The target was an outer membrane protein from Bacteroidota, with this sequence: MKTTTIKASIISLFISTALVGFTSCENKTETHAEEKHSESKTEEVAKDQNDAKFNDNDDEKNAKFLVKAAEINLEEIALGKLAQEKSTNADVKELGKMMEKAHTKAFEDLKGLASKKGISIPTENTEDIKNAWTKLNDKTDQKDFNKAYTDKMVSGHKDAVDLFEKQSTESSDADIRAWATSMLPELRTHLDHAVTVQNKVDKK

The starting design was a 71-residue minibinder: NREGMTLPERIADFQRRKATQSPPVQEELDRLLERLQANGSSPEEIIADLEVFLDLYEITAQRAREEGAAQ

A model of the two together, with the target as the first chain:
């Protein structure tokens, strides 16, 4: 029997509101939390801790997803800061500011989810992130920098949307599935903005 | 109380809750439904996942309003 089709026929734009609300309260505890909870964690340490905890295939897949999600957010923060510092293009700087702000908030939410599930995630930039940062920073020409940054934002967000769509149905954990789904509207908005700025940069 | 509801009643309740959401959230719920159907999930599994999503999103939105009001 076919259920009644529930269809969307619409659009665009309102997710940033819910996520922004978490940012203001968390900042007040940052100093205290940094001293008590400022344990840096590399990708290697997080993977080792997860391997020690989880032997089941589903648990390992869930841990790998959250580690990858952490790496995505850390990269967007690092590259967003760099775009704000190095670009002279107002649209690129604004894109970088949006990436830093939104992905900092998303990373804090992810830390909460990871803690709830007992999954370790990296909190330091990985070697791949540092390499991506250096590759972008070495662009001395503004056109080359702006193109490289916006291309990276477009491709990175396409990959993130694909990953989160997959995990929204395939993760064995209902909270992880729901969280993956909850991030998709903002990831799509980021992709649309990145494409818009990419098109502007390409025309110049 | 979802425990005492039939599947049609749960679907109707979900549709009412969905209608209060922003257009991007409504669209994402429709995409999730399409993915769950394509994955072969049962109607009961589908409605449960959609309900968990709304529960999470509504809690997050309520917390944002309370924090904004406290400031």
């Amino acid at each position: 029997m076919k259920t009644t089709t529930i269809k969307a026929s619409i659009i665009s734009l309102f997710i940033s509101t819910a996520l922004v609300g978490f940012t203001s309260c968390e900042n007040k505890t940052e100093t205290h939390a940094e001293e008590k909870h400022s344990e840096s964690k590399t990708e290697e340490v997080a993977k080792d801790q997860n391997d020690a905890k989880f032997n089941d295939n589903d648990d390992e897949k869930n841990a790998k997803f959250l580690v990858k999600a952490a790496e995505i957010n850390l990269e967007e923060i690092a590259l967003g800061k760099l775009a704000q510092e190095k670009s002279t293009n107002a649209d690129v700087k604004e894109l970088g500011k949006m990436m830093e702000k939104a992905h900092t908030k998303a990373f804090e939410d992810l830390k909460g989810l990871a803690s709830k599930k007992g999954i370790s995630i990296p909190t330091e930039n990985t070697e791949d992130i540092k390499n991506a940062w250096t590759k972008l920073n070495d662009k001395t020409d503004q056109k080359d920098f702006n193109k490289a940054y916006t291309d990276k934002m477009v491709s990175g967000h396409k990959d993130a949307v694909d990953l989160f769509e997959k995990q929204s149905t395939e993760s064995s954990d209902a909270d992880i599935r729901a969280w993956a789904t909850s991030m998709l509207p903002e990831l799509r908005t980021h992709l649309d903005h990145a494409v818009t700025v990419q098109n502007k940069v390409d025309k110049k | 109380n979802r425990e005492g509801m039939t599947l049609p009643e749960r679907i109707a309740d979900f549709q009412r809750r969905k209608a209060t959401q922003s257009p991007p959230v409504q669209e994402e719920l429709d995409r999730l439904l399409e993915r769950l159907q394509a994955n072969g999930s049962s109607p009961e599994e589908i409605i449960a996942d959609l309900e968990v999503f709304l529960d999470l999103y509504e809690i997050t939105a309520q917390r944002a309003r309370e924090e904004g009001a406290a400031q």

Every structure and every effect on binding described here was predicted by computer, and none was measured.

The first trial put proline in place of Phe53, in the binder's third helix, where the aromatic ring had rested against the target's Thr181 and Ser182. Introduced into the starting design, the mutation produced a predicted gain in binding, and this variant became the current lead. The binder took a different pose, with proline against target residues Ala178 and Thr181. Shedding the bulky side chain may have let the helices fit together more comfortably.

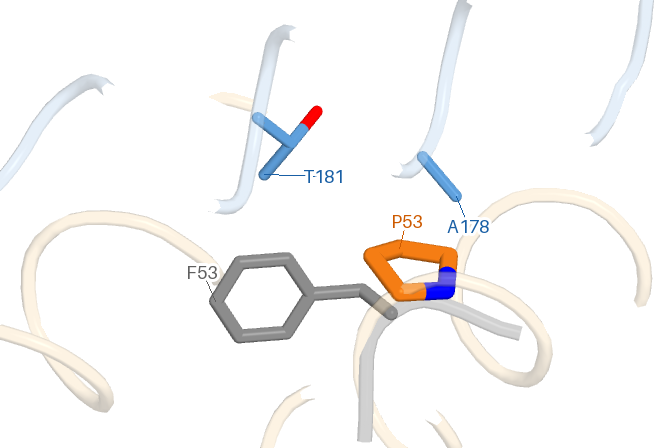
Proline in place of Phe53, with the old side chain gray, the new one orange and the target's Ala178 and Thr181 blue. Here and below, any dashes link polar atoms that lie close in one sampled model; some don't hold up in repeat predictions, and the text doesn't count them.

The second trial put tyrosine in place of Asp49, a third-helix residue that formed a salt bridge with the target's Arg177. This mutation worsened predicted binding greatly and was dropped. No reliable pose emerged, so there were no new contacts to inspect, but a large, neutral ring presumably could not stand in for a negative charge.

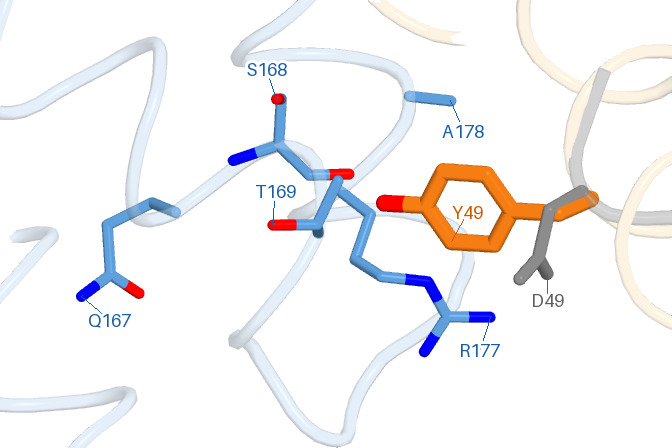
Tyrosine in place of Asp49, laid onto the earlier pose near the target's Thr169, Arg177 and Ala178.

The third trial moved to the binder's second helix, with glutamine in place of Arg35 and aspartate in place of Asn39. The arginine had hydrogen-bonded to the target's Thr169 and leaned against it, while the asparagine only grazed it. The pair was predicted to make the binder far looser than the current lead. Its placement became uncertain. Losing the arginine's reach may have mattered, but neither mutation was tested alone.

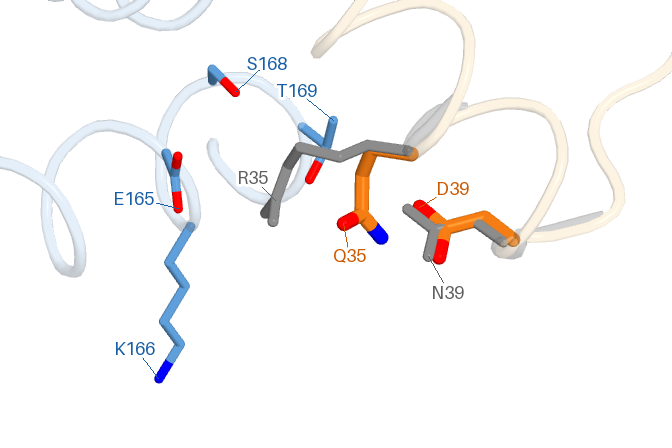
Glutamine in place of Arg35 and aspartate in place of Asn39, laid onto the earlier pose near the target's Glu165, Ser168 and Thr169.

The fourth trial placed tyrosine in place of Arg31, a second-helix residue that lay against the target's Arg188 despite their shared positive charge. Introduced into the current lead, it produced a large loss in predicted binding. The variant had no dependable pose. Removing a like charge might have seemed helpful, and the contacts did not explain the preference for arginine.

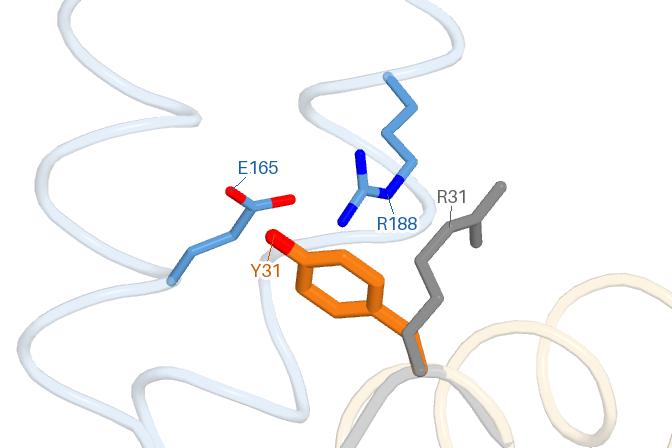
Tyrosine in place of Arg31, laid onto the earlier pose near the target's Glu165 and Arg188.

The fifth trial tested valine in place of Glu28. From the second helix, this glutamate touched the target's Leu184 and Pro185 and formed a salt bridge with its Arg188. Here was a mutation that sharply worsened computed binding. The binder could no longer be placed with confidence, probably because the short, branched valine offered neither the reach nor the charge of glutamate.

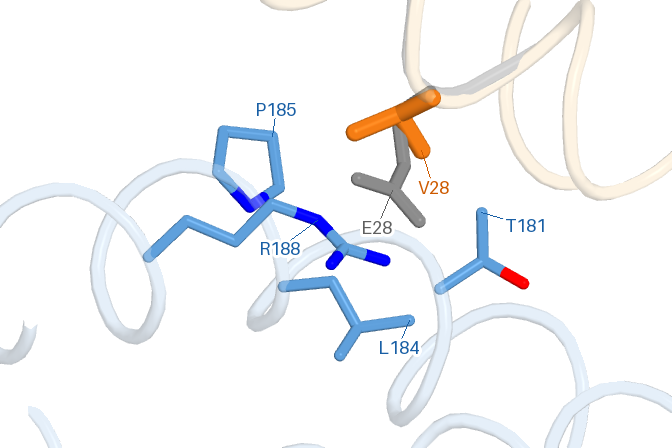
Valine in place of Glu28, laid onto the earlier pose near the target's Leu184, Pro185 and Arg188.

The sixth trial combined phenylalanine in place of Tyr57 with glutamine in place of Thr60, both in the third helix. The tyrosine had covered the target's Thr181, Ser182 and Pro185 and hydrogen-bonded to the Thr181 backbone; the threonine had no lasting contact. Together, the mutations were predicted to make a much tighter binder, and both joined Pro53 in the current lead. In a shifted pose, phenylalanine covered the same residues and glutamine brushed Ser182. That patch may have suited a ring with no hydroxyl to accommodate, though the credit could not be divided.

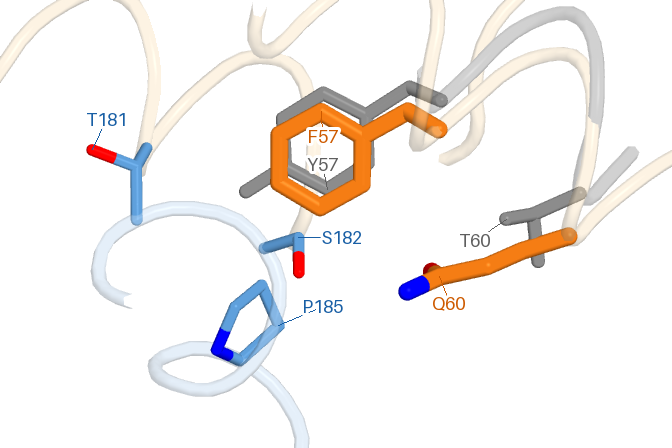
Phenylalanine in place of Tyr57 and glutamine in place of Thr60, with the target's Thr181, Ser182 and Pro185.

The seventh trial reversed a third-helix charge, with glutamate in place of Arg63, the salt-bridge partner of the target's Asp109. Introduced into the current lead, it produced essentially no net change in predicted binding and was not kept. The binder sat differently, and glutamate paired with the target's Lys105, so one salt bridge may have compensated for the other.

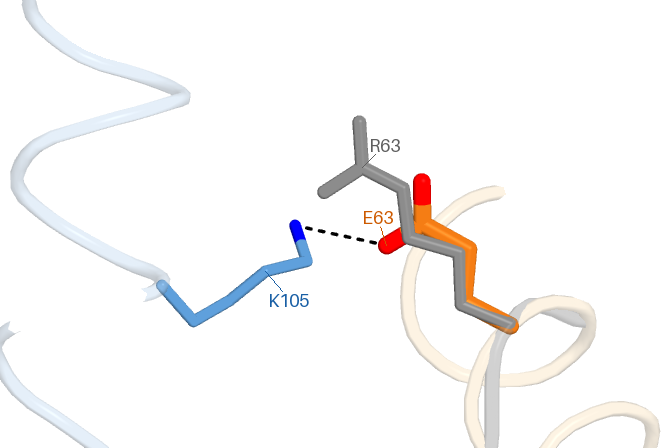
Glutamate in place of Arg63, with the target's Lys105.

The eighth trial put isoleucine in place of both Arg31 and Leu32, second-helix neighbours that rested on the target's Arg188 and Thr181, respectively. This combination worsened modelled binding severely. As the pose shifted, Ile32 stayed on Thr181, Ile31 hardly reached Arg188, and the binder's Glu67 gained a salt bridge to the target's Lys105. Reduced contact at position 31, or adjacent beta-branched residues in a helix, could have been responsible.

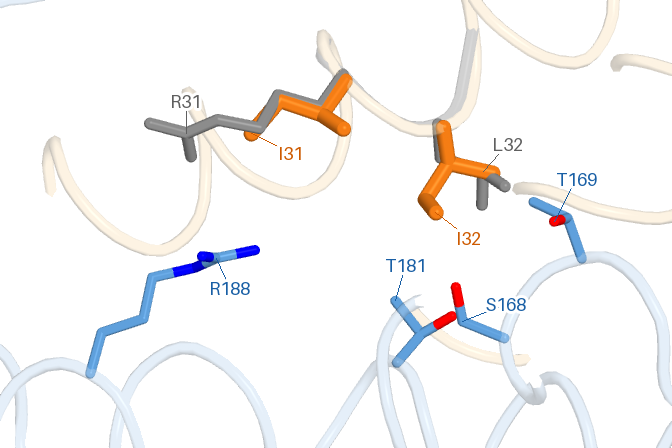
Isoleucine in place of both Arg31 and Leu32, with the target's Ser168, Thr169, Thr181 and Arg188.

The ninth trial put glutamine in place of the binder's Phe57, whose ring lay across the target's Thr181, Ser182 and Pro185. The expected result was a far looser binder than the current lead. The pose changed, and glutamine merely skimmed Ser182. A flexible, polar side chain was apparently a poor substitute for a broad, nonpolar face.

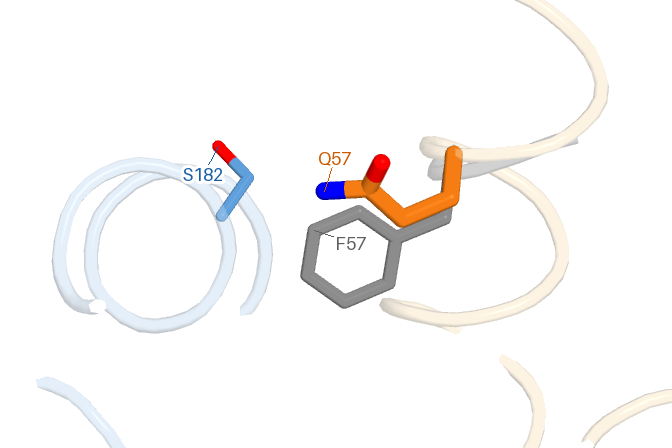
Glutamine in place of Phe57, with the target's Ser182.

The tenth trial paired glutamine in place of Arg31 with aspartate in place of Glu58. The arginine lay alongside the target's Arg188, whereas the third-helix glutamate had no consistent partner. Introduced into the current lead, these mutations produced a loss in predicted binding. The binder shifted, with glutamine hydrogen-bonding to Arg188 and aspartate just reaching the target's Ser16. Those contacts did not explain the loss, but it echoed the other variants lacking Arg31.

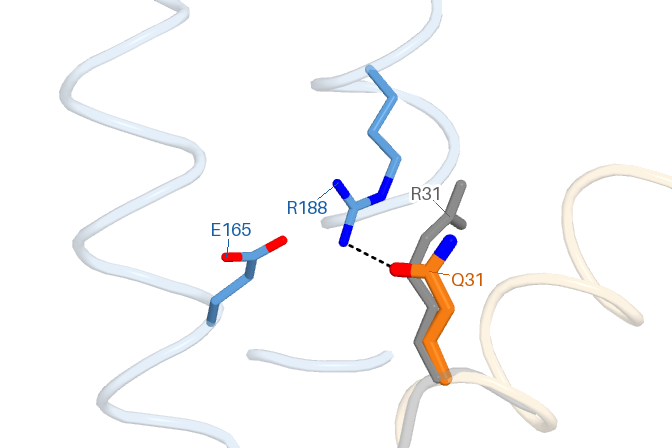
Glutamine in place of Arg31, with the target's Glu165 and Arg188.

The eleventh trial put leucine in place of Asp49 and lysine in place of Arg63, which had formed salt bridges with the target's Arg177 and Asp109, respectively. This pairing greatly worsened computed binding. Both bridges vanished in a shifted pose: leucine only grazed Arg177 and lysine found no regular partner, although the binder's Gln60 gained a hydrogen bond to the target's Ser182. Given the earlier single mutations at these positions, losing the aspartate seemed the likelier cause.

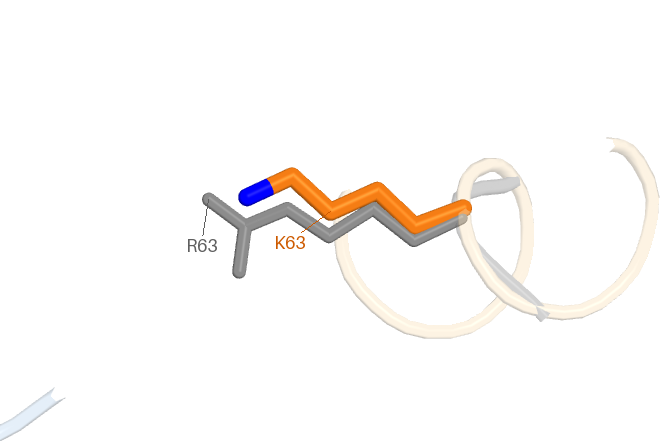
Lysine in place of Arg63, with no target residue near enough to be drawn.

The twelfth trial put arginine in place of Ile59, a third-helix residue with no sustained target contact. The binder was predicted to be neither tighter nor looser, and the current lead stood. Although the pose differed, arginine also found no lasting partner, suggesting that this position contributed little to the interface.

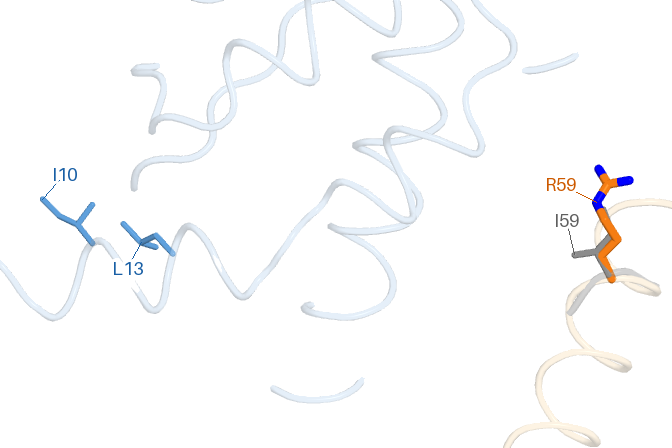
Arginine in place of Ile59, with the target's Ile10 and Leu13.

The thirteenth trial put alanine in place of Val52, which sat in the third helix against the target's Ala178. Introduced into the current lead, it produced a gain in predicted binding and was carried forward. The binder adopted another pose, in which alanine scarcely met Ala178. Contacts alone did not explain the gain; a smaller, helix-friendly residue may have let its neighbours settle better.

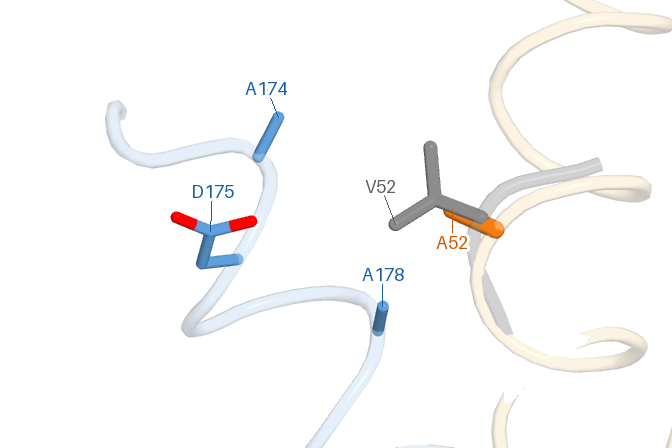
Alanine in place of Val52, with the target's Ala174, Asp175 and Ala178.

The fourteenth trial revisited valine in place of Glu28 in this updated binder, where glutamate still touched the target's Leu184 and Pro185 and paired with its Arg188. The mutation again worsened predicted binding by a wide margin. Valine lay against the target's Ala178 and Trp179 in a different pose, and that nonpolar contact apparently could not repay the loss of the salt bridge and the original packing.

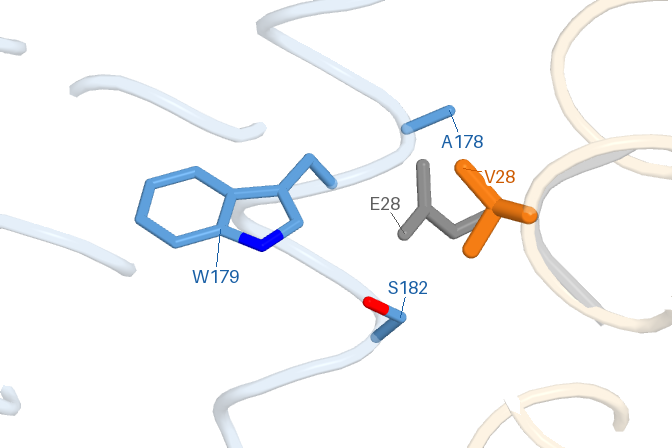
Valine in place of Glu28, with the target's Ala178, Trp179 and Ser182.

The fifteenth trial put serine in place of the binder's Pro53, which nestled against the target's Ala178 and Thr181. The modelled binder was about as tight as the current lead, so proline stayed. With a shift in pose, serine touched Thr181 and the binder's Leu36 met the target's Thr169. The proline ring itself therefore seemed dispensable.

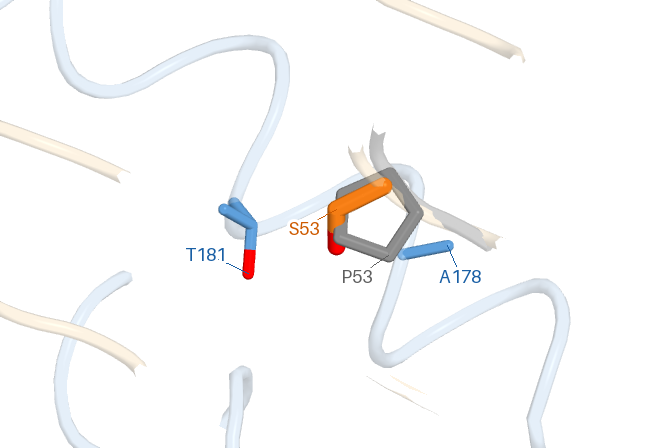
Serine in place of Pro53, with the target's Ala178 and Thr181.

The sixteenth trial put alanine in place of Pro53, at that same contact with the target's Ala178 and Thr181. Introduced into the current lead, it produced no appreciable change in predicted binding and was not adopted. Alanine rested on Thr181, while the target's Thr169 gained contact with the binder's Leu36 and a hydrogen bond with its Asn39. Proline, serine and alanine probably shared the advantage of being small.

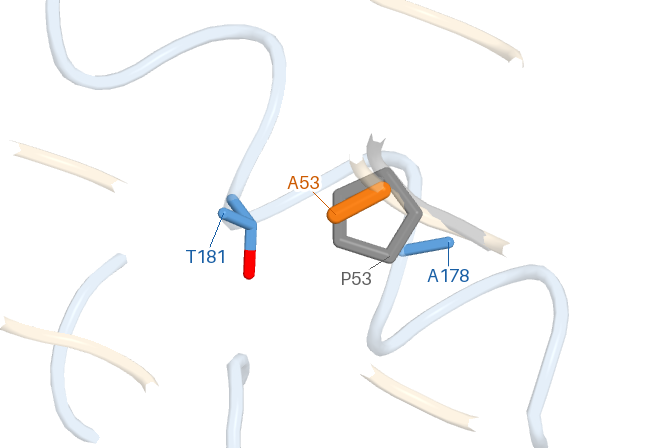
Alanine in place of Pro53, with the target's Ala178 and Thr181.

The seventeenth trial put asparagine in place of the binder's Arg63, still paired with the target's Asp109. This mutation tended to leave predicted binding alone, and arginine was retained. Asparagine made no persistent contact, and the salt bridge from the binder's Glu67 to the target's Lys105 also disappeared. Both bridges seemed to add little, as often happens where water competes for the charges.

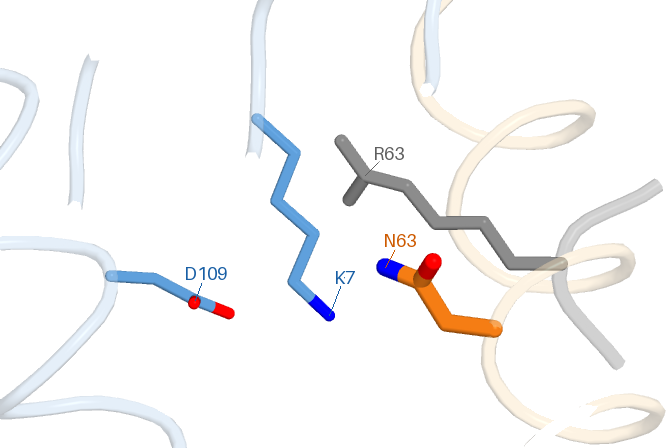
Asparagine in place of Arg63, with the target's Lys7 and Asp109.

The eighteenth trial put glutamate in place of Asp49, the binder's partner for the target's Arg177. It was predicted to make the binder neither tighter nor looser, and aspartate stayed. The salt bridge survived a change of pose, suggesting that the negative charge mattered more than the exact length of the side chain.

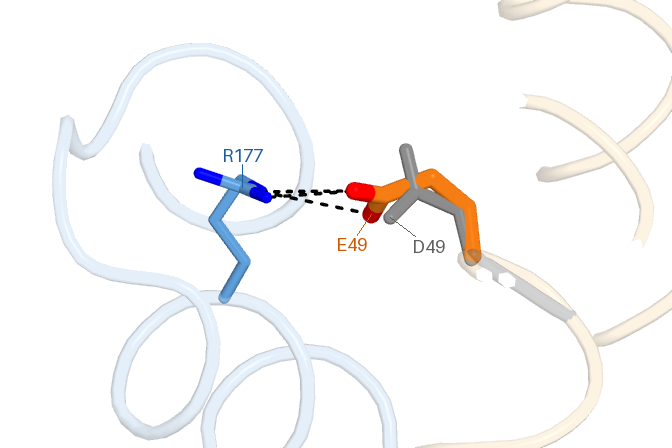
Glutamate in place of Asp49, with the target's Arg177.

The best design overall carried alanine in place of Val52, proline in place of Phe53, phenylalanine in place of Tyr57 and glutamine in place of Thr60. Its interface was modelled with confidence, and its predicted binding was far better than that of the starting design.

Its sequence was: NREGMTLPERIADFQRRKATQSPPVQEELDRLLERLQANGSSPEEIIADLEAPLDLFEIQAQRAREEGAAQ

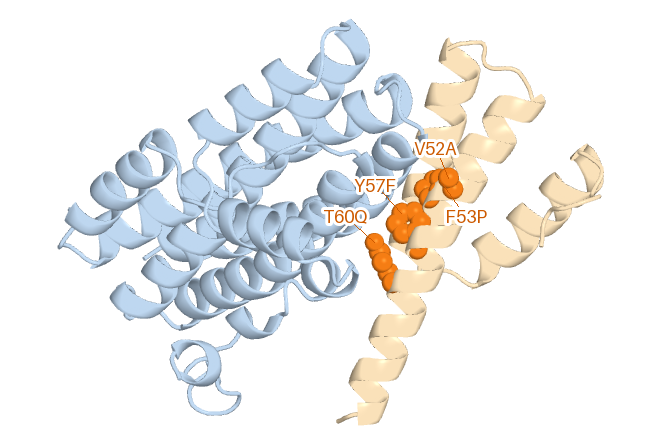
The whole final complex, with the target pale blue, the binder pale orange and the side chains that differ from the start as orange spheres.

So what did this target want from a binder? The predictions favored two binder helices laid against the target's helical surface from Glu165 to Arg188, with an acidic partner for each of two target arginines: glutamate at binder position 28 for Arg188, and aspartate or glutamate at 49 for Arg177. They favored phenylalanine at 57, over the target's Thr181, Ser182 and Pro185, and small residues at 52 and 53, near its Ala178 and Thr181. The binder's Leu32 and Leu56 added packing, and its Gln60 hydrogen-bonded to the backbone of the target's Ser182, though none of these was tested alone. Arginine was best kept at binder position 31, despite the nearby like charge, and less certainly at 35, beside the target's Ser168 and Thr169.

Binder positions 59 and 63 tolerated the single mutations tried, even when a salt bridge was lost. What the predictions argued against was trading either key acid for an uncharged, hydrophobic side chain, replacing Arg31, putting a bulky aromatic at 53, or giving up the ring at 57 for a flexible polar group.